# Mutating a nanobody against a four helix bundle protein

The target was a four helix bundle protein from Bacteroidota.

Target sequence: MGTKIINEYNRSDSPLHRKSYEFSIRIVNMVKYIKCSAKEYALTNQVLRSGTAIGALVREAEFAQSSSDFINKLSVALKECNETFYWLNLLRDTDSINDKEADSMLQDCNELTAILVASVKTAKQRNNK

Starting nanobody, numbered sequentially along the chain: QVQLVESGGGMVQPGGSLRLSCAASGFTFSSAFMSWVRRAPGKGPEWVSSIRSDGGRTLYADSVKGRFTISRDNAKNTLYLQMNSLKPEDTALYYCAKIDLTYSGYNDDWGQGTQVTVSS

Folding the sequences together gives this model.
């Protein structure tokens, strides 16, 4: 997690940008581990897409062309948090990860959700005309 | 029904300290991920800090890291925020929040907030 690439591309001091990228890294590493250890490919591909999409959407929101576009990008990021929550629980409930591993990832996902909820509510409040 | 009641706000000079409390009821507090969120005048909500259900991991916004400490007492169903080295930009209404992912979206429950005012 302290790689030169991460440090060079961590351009924002915001917790949302930094933590969503760190979460993406954790998702990628978890998926690599599960594919090797449990040979589970279908669910891991799903969580890989949803888990890394959060950070991608957060980055896209920086270049939003309107307040509505910004709200849309972060709202979709919240949907990806919800989908990632689903896949992580399913991976735990089908024994691809244990309770401790799942709890660690689920709490990270919930941290992002708390930040995103505040950000979306702020944006909607300013855009409410 | 989830109830969250904040207290401990007030007026303080820059550099001062305050300790916020949040009394929780209507849910299993010891199983809940909890957050502090603040709303400065004329601004929307800003996430401040979060704590895992067992108190084992804490997270902070960069603007408060090193100055604020979140904690919880699961036996008393109470969430705390110790605020040290307060600055005028910390002036806000501070909310205790329970924000949870669900299979169908998320639930958020907020208290009524406690006002913190930092001014000379």
């Amino acid at each position: 997690m302290g790689t030169k690439i991460i440090n060079e591309y961590n351009r924002s001091d915001s917790p949302l940008h930094r933590k969503s990228y760190e979460f993406s890294i954790r998702i990628v590493n978890m998926v690599k581990y599960i594919k090797c250890s449990a040979k589970e490919y279908a669910l891991t591909n799903q969580v890989l897409r949803s888990g890394t999409a959060i950070g991608a959407l957060v980055r896209e929101a920086e270049f939003a062309q309107s307040s509505s576009d910004f709200i849309n990008k972060l709202s979709v990021a919240l949907k990806e948090c919800n989908e990632t929550f689903y896949w992580l629980n399913l991976l735990r409930d089908t024994d691809s990860i244990n309770d401790k591993e799942a709890d660690s990832m689920l709490q990270d996902c919930n941290e992002l959700t708390a930040i995103l909820v505040a950000s979306v509510k702020t944006a909607k409040q300013r855009n409410n005309k | 029904q989830v109830q969250l009641v904040e207290s401990g706000g007030g007026m303080v000079q820059p550099g001062g300290s305050l300790r916020l409390s949040c009394a929780a009821s209507g849910f299993t507090f010891s199983s809940a991920f909890m957050s502090w969120v603040r709303r400065a005048p004329g601004k929307g909500p800003e996430w401040v800090s979060s704590i895992r259900s067992d108190g084992g991991r804490t997270l902070y916004a960069d603007s408060v890291k090193g100055r604020f400490t979140i904690s919880r007492d699961n036996a008393k169903n109470t969430l705390y925020l110790q605020m040290n080295s307060l600055k005028p930009e910390d002036t806000a209404l501070y909310y205790c929040a329970k924000i949870d992912l669900t299979y169908s979206g998320y639930n958020d429950d907020w208290g009524q907030g406690t006002q913190v005012t930092v001014s000379s």

All structures and outcomes here were computed from a model and remain unverified by experiment.

## S53R

In the nanobody's CDR2, S53 only grazed target Q107. With arginine there, the variant was predicted to bind better and became the running best. R53 formed a salt bridge with target D103, so the gain probably came from reaching an acidic group beyond serine's range.

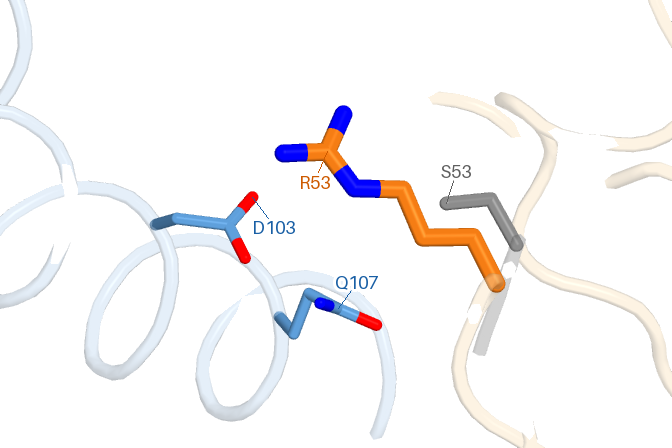
S53R beside target D103 and Q107, with the old side chain gray, the new one orange and target residues blue. In every panel, a dashed line is a polar contact in that particular model; some don't hold up in repeat predictions, and the text doesn't count them.

## Y103N

The ring of Y103 in CDR3 lay against target F85 and Y86. The asparagine variant was predicted to bind worse and was set aside. N103 made only faint contact with target N82 and F85, suggesting that a small amide could not replace a broad ring on this aromatic patch.

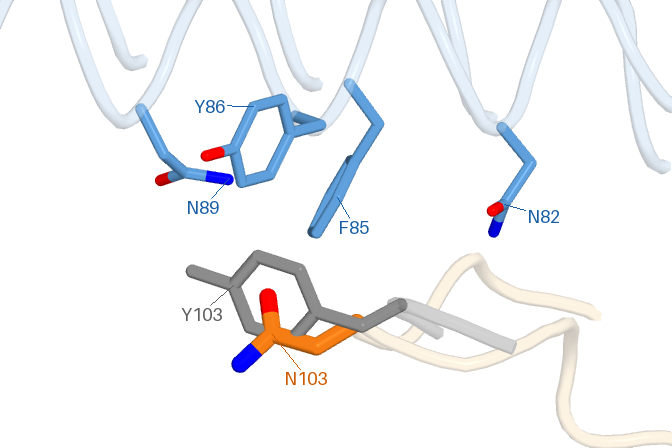
Y103N with target N82, F85, Y86 and N89.

## I99Y and T102K

In CDR3, I99 rested on target A114 and V117, and its backbone hydrogen-bonded to target N110. The backbone of T102 bonded to target N82. The double mutant was predicted to bind far worse, with no reliable placement on the target. Larger side chains may have crowded this part of the loop, though neither mutation was isolated.

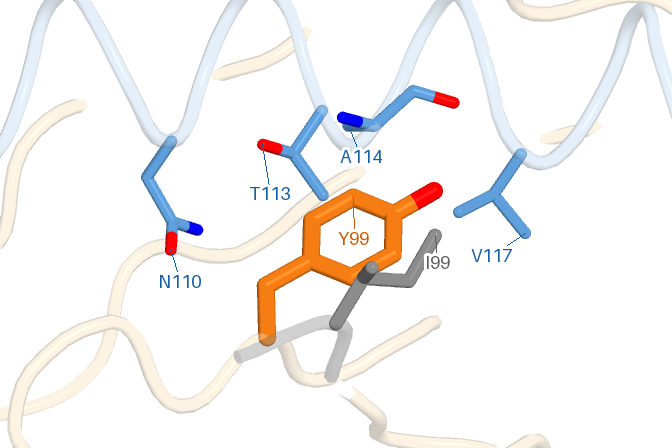
I99Y overlaid on the earlier design's pose, near target N110, A114 and V117.

## L101Q

L101 of CDR3 nestled among target C81, N82, F85, C109 and T113, with a backbone hydrogen bond to target N110. Carrying glutamine instead, the nanobody was predicted to bind worse, so leucine stayed.

Q101 kept the backbone bond and much of the packing, and added hydrogen bonds to target T113 and the backbones of target C81 and N110. Burying an amide means stripping away its water, a cost these bonds perhaps did not repay.

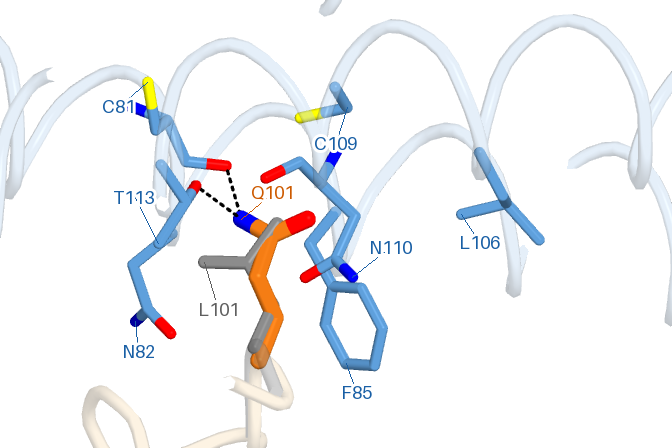
L101Q among target C81, N82, F85, N110 and T113.

## F33R and Y106M

F33 in CDR1 leaned on target N110 and E111, while Y106 in CDR3 touched target V117. This variant was predicted to bind far worse, and its position was uncertain. Arginine might seem a natural partner for target E111, but giving up both aromatic rings may have cost more than any charge attraction offered.

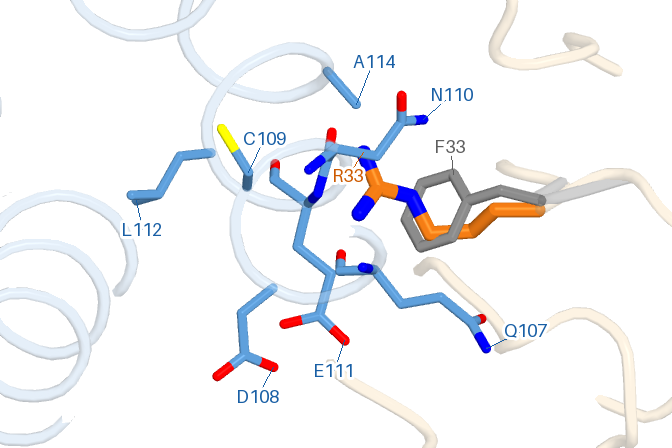
F33R overlaid on the earlier design's pose, near target Q107, N110 and E111.

## F33W and L59T

Here the F33 ring over target N110 and E111 was enlarged, and CDR2's L59, which contacted target K19 and E111, was shortened. The result was predicted to bind far worse and yielded no trustworthy complex. Keeping position 33 aromatic was not enough in this pairing, possibly because tryptophan needed too much room.

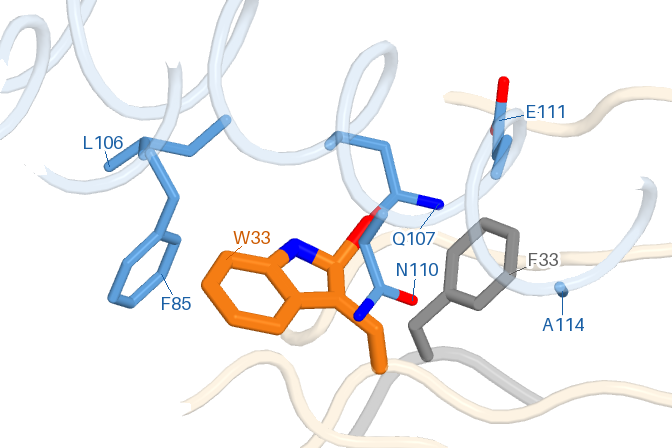
F33W with target Q107, N110, E111 and A114.

## L101M

Methionine replaced L101 in the pocket lined by target C81, N82, F85, C109 and T113. The variant was predicted to bind worse than the running best. M101 lost the contact with target C109 and the backbone bond to target N110. Those losses probably outweighed relief elsewhere, where binder R52 no longer sat near the positive charge of target R26.

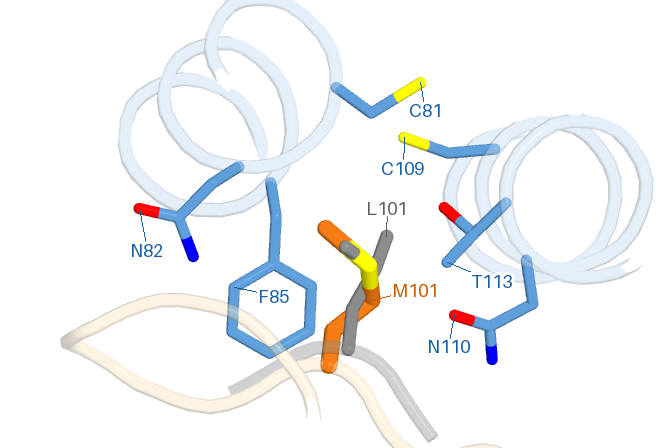
L101M among target C81, F85, C109, N110 and T113.

## R53Y and L59K

Binder R53 held the salt bridge to target D103, and L59 lay against target K19 and E111. Mutating both gave a design predicted to bind far worse, without a dependable pose. Tyrosine could not keep the salt bridge, and lysine may have been repelled by target K19 despite the neighboring glutamate.

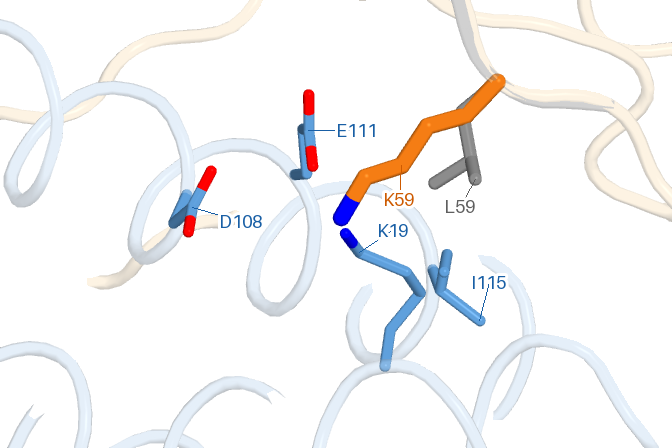
L59K overlaid on the earlier design's pose, near target K19, E111 and I115.

## I99H and D100Q

Binder I99 covered target A114 and V117 and bonded through its backbone to target N110, which binder D100 only brushed. This pair of mutations produced a variant predicted to bind far worse, with no clear docking arrangement. Polar histidine plausibly suited the hydrophobic patch poorly, although D100 could also have helped shape the loop.

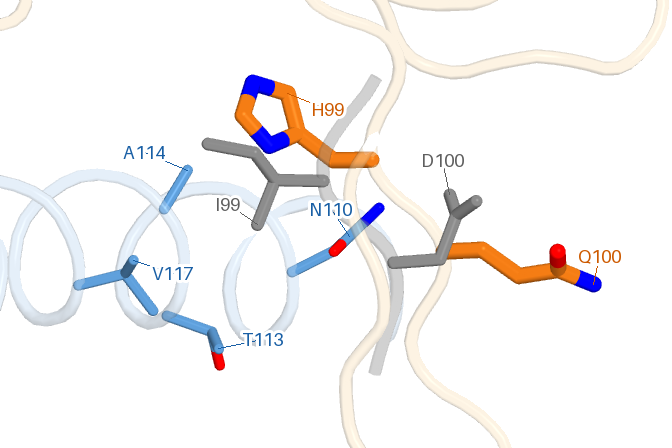
I99H and D100Q with target N110, T113, A114 and V117.

## S50I and D100N

Both original residues made marginal contacts, CDR2's S50 with target A114 and CDR3's D100 with target N110. The variant was predicted to bind far worse and could not be placed with confidence. Such light contacts did not explain a loss this large. The running best still carried only S53R.

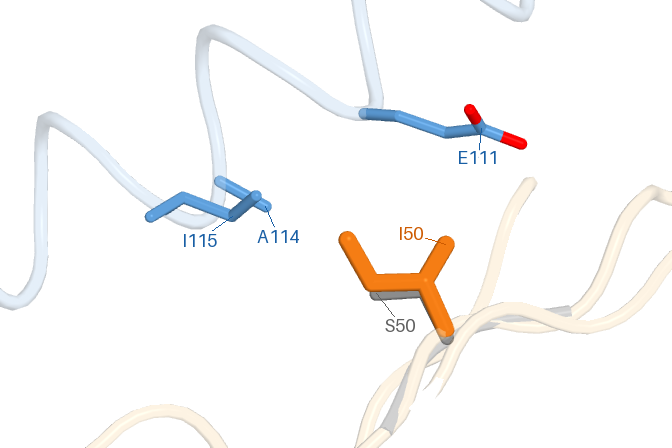
S50I overlaid on the earlier design's pose, near target E111, A114 and I115.

## R53T and L59A

Smaller side chains replaced binder R53, the partner of target D103, and binder L59, which rested on target K19 and E111. The variant was predicted to bind far better, and both mutations were carried forward.

T53 packed against target Q107 and hydrogen-bonded to it through both side chain and backbone. A59 scarcely reached target K19 and E111, and binder R52 was no longer close to target R26. The smaller residues may have let CDR2 settle more snugly, but their separate contributions remained unknown.

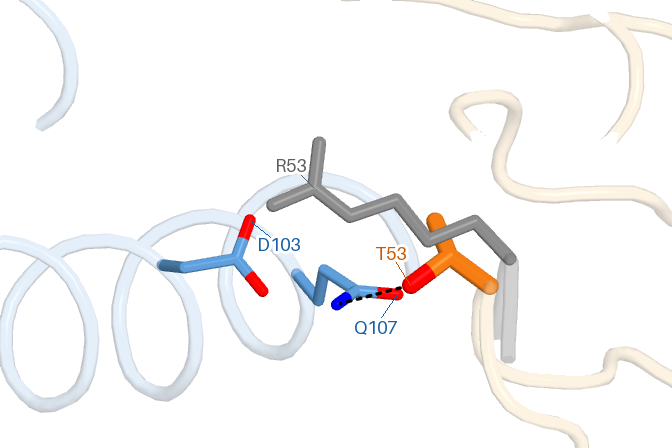
R53T with target D103 and Q107.

## R52L and G105Y

In the new running best, R52 formed salt bridges with target D108 and E111 and a hydrogen bond to the backbone of target Q107. In CDR3, the backbone of G105 bonded to target N82. With leucine and tyrosine in their places, the nanobody was predicted to bind far worse, and no convincing pose emerged. Lost charge pairing, bulk where glycine had been, or both could have been responsible.

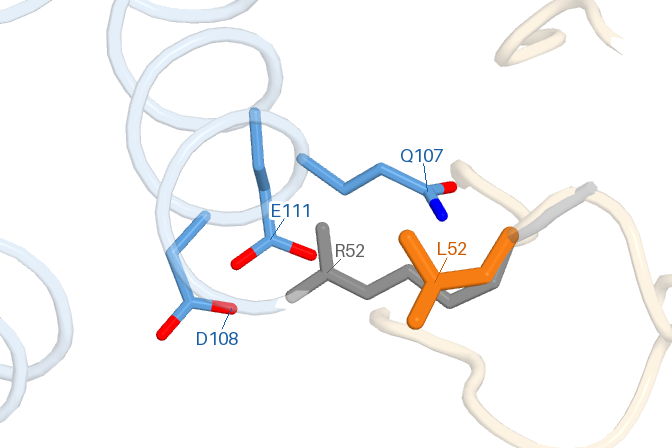
R52L overlaid on the earlier design's pose, near target Q107, D108 and E111.

## R52Y and L101H

This variant altered binder R52, paired with target D108 and E111, and binder L101, seated between target F85 and T113. It was predicted to bind far worse.

Y52 hydrogen-bonded to both acidic residues, and H101 to target N82, N110 and T113. However, the salt bridges disappeared, along with T53's bonds to target Q107 and the backbone bonds from binder positions 99 and 101 to target N110. The new hydrogen bonds apparently made a poor exchange for those interactions.

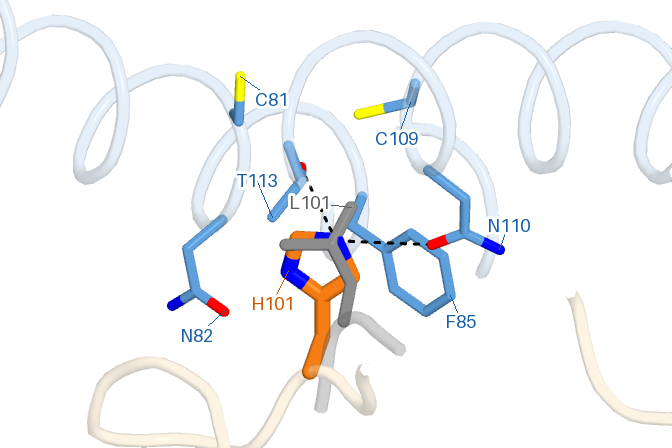
L101H among target N82, F85, N110 and T113.

## T102W

Binder T102 engaged target N82 through its backbone. The tryptophan variant was predicted to bind far worse and lacked a reliable pose. Tryptophan has the same backbone groups, so its bulk or its effect on loop shape was the likelier problem.

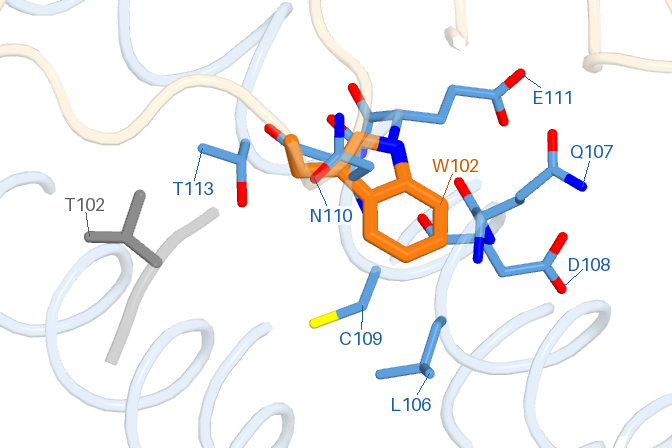
T102W overlaid on the earlier design's pose, with target residues L106 through T113.

## L101Q alongside T53 and A59

Binder L101 still contacted target C81, N82, F85, C109 and T113 when glutamine was tried again. This time the variant was predicted to bind better, and it became the running best.

Q101 hydrogen-bonded to target N82 and T113 and kept its backbone bond to target N110. Packing spread elsewhere: binder P45 reached target A118, binder I99 reached target T113, and binder Y106 reached target L78. The backbone bonds from I99 to target N110 and from G105 to target N82 were lost.

The same mutation had been unfavorable alongside R53 and L59. The altered CDR2 may have shifted the nanobody enough to give the amide more suitable partners, showing why a mutation's value depends on its background.

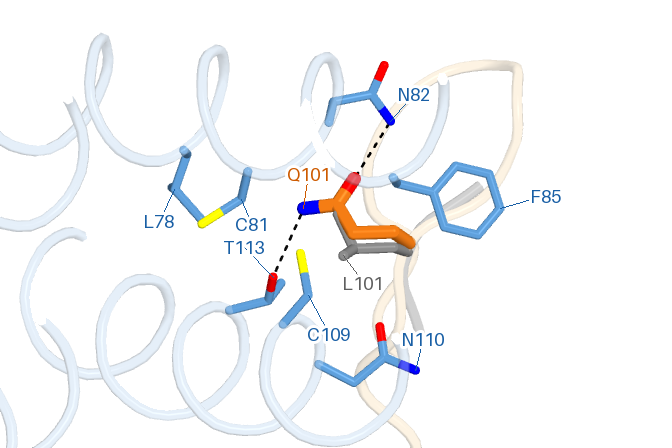
L101Q with target L78, N82, F85, N110 and T113.

## F33K

Binder F33 now lay across target Q107, N110 and E111. The lysine variant was predicted to bind far worse, leaving the complex poorly defined. As a lone mutation, it suggested that flat packing mattered more here than a positive charge near target E111.

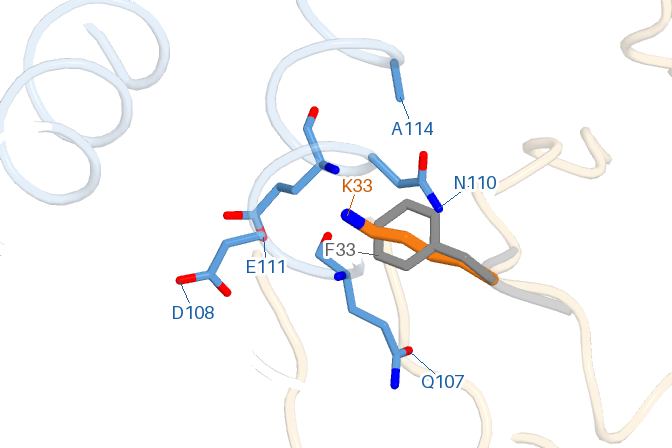
F33K overlaid on the earlier design's pose, near target Q107, N110 and E111.

## T102M

Methionine replaced binder T102, whose backbone still bonded to target N82. This design was predicted to bind far worse, with no credible placement. Since flexible methionine fared as poorly as rigid tryptophan, the loop may have depended on threonine's small size, branching or hydroxyl.

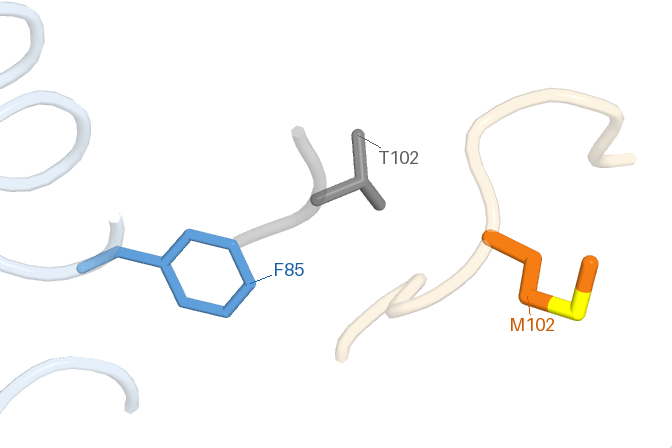
T102M overlaid on the earlier design's pose, near target F85.

## The final design: S53T, L59A and L101Q

The overall best design was predicted to bind far better than the starting nanobody, and its interface was modelled with confidence.

Final sequence: QVQLVESGGGMVQPGGSLRLSCAASGFTFSSAFMSWVRRAPGKGPEWVSSIRTDGGRTAYADSVKGRFTISRDNAKNTLYLQMNSLKPEDTALYYCAKIDQTYSGYNDDWGQGTQVTVSS

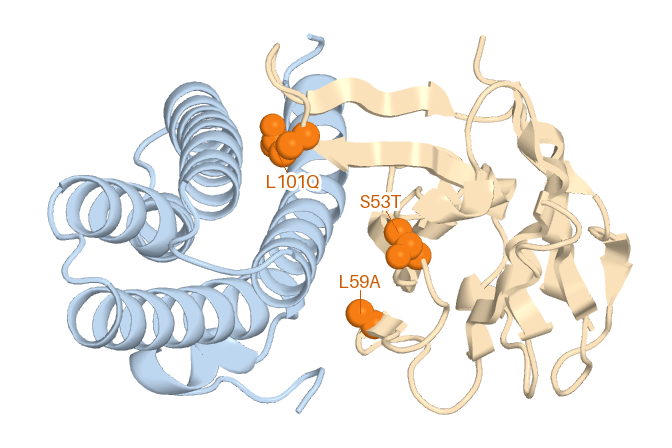
The final complex, with the target pale blue, the binder pale orange and the side chains changed by S53T, L59A and L101Q as orange spheres.

## What this target wants from a binder

In CDR3, the predictions favored hydrophobic I99 over target A114 and V117, aromatic Y103 against target F85 and Y86, and compact T102 with its backbone bonded to target N82. Binder position 101 filled the pocket by target C81, F85 and T113, where glutamine surpassed leucine only alongside T53 and A59.

In the other loops, they favored the F33 ring across target Q107, N110 and E111, positive R52 against target D108 and E111, and hydrogen-bonding T53 at target Q107 together with a small residue at binder position 59.

The framework also contributed, though no mutation tested it. Binder P45, W47 and W110 provided packing, while binder D62 and D108 formed salt bridges with target R18 and K121, respectively.

The predictions disfavored lysine at binder position 33, methionine at 101, large side chains at 102 and asparagine at 103. Replacements of binder R52 or I99 also fared badly, although always in company with another mutation.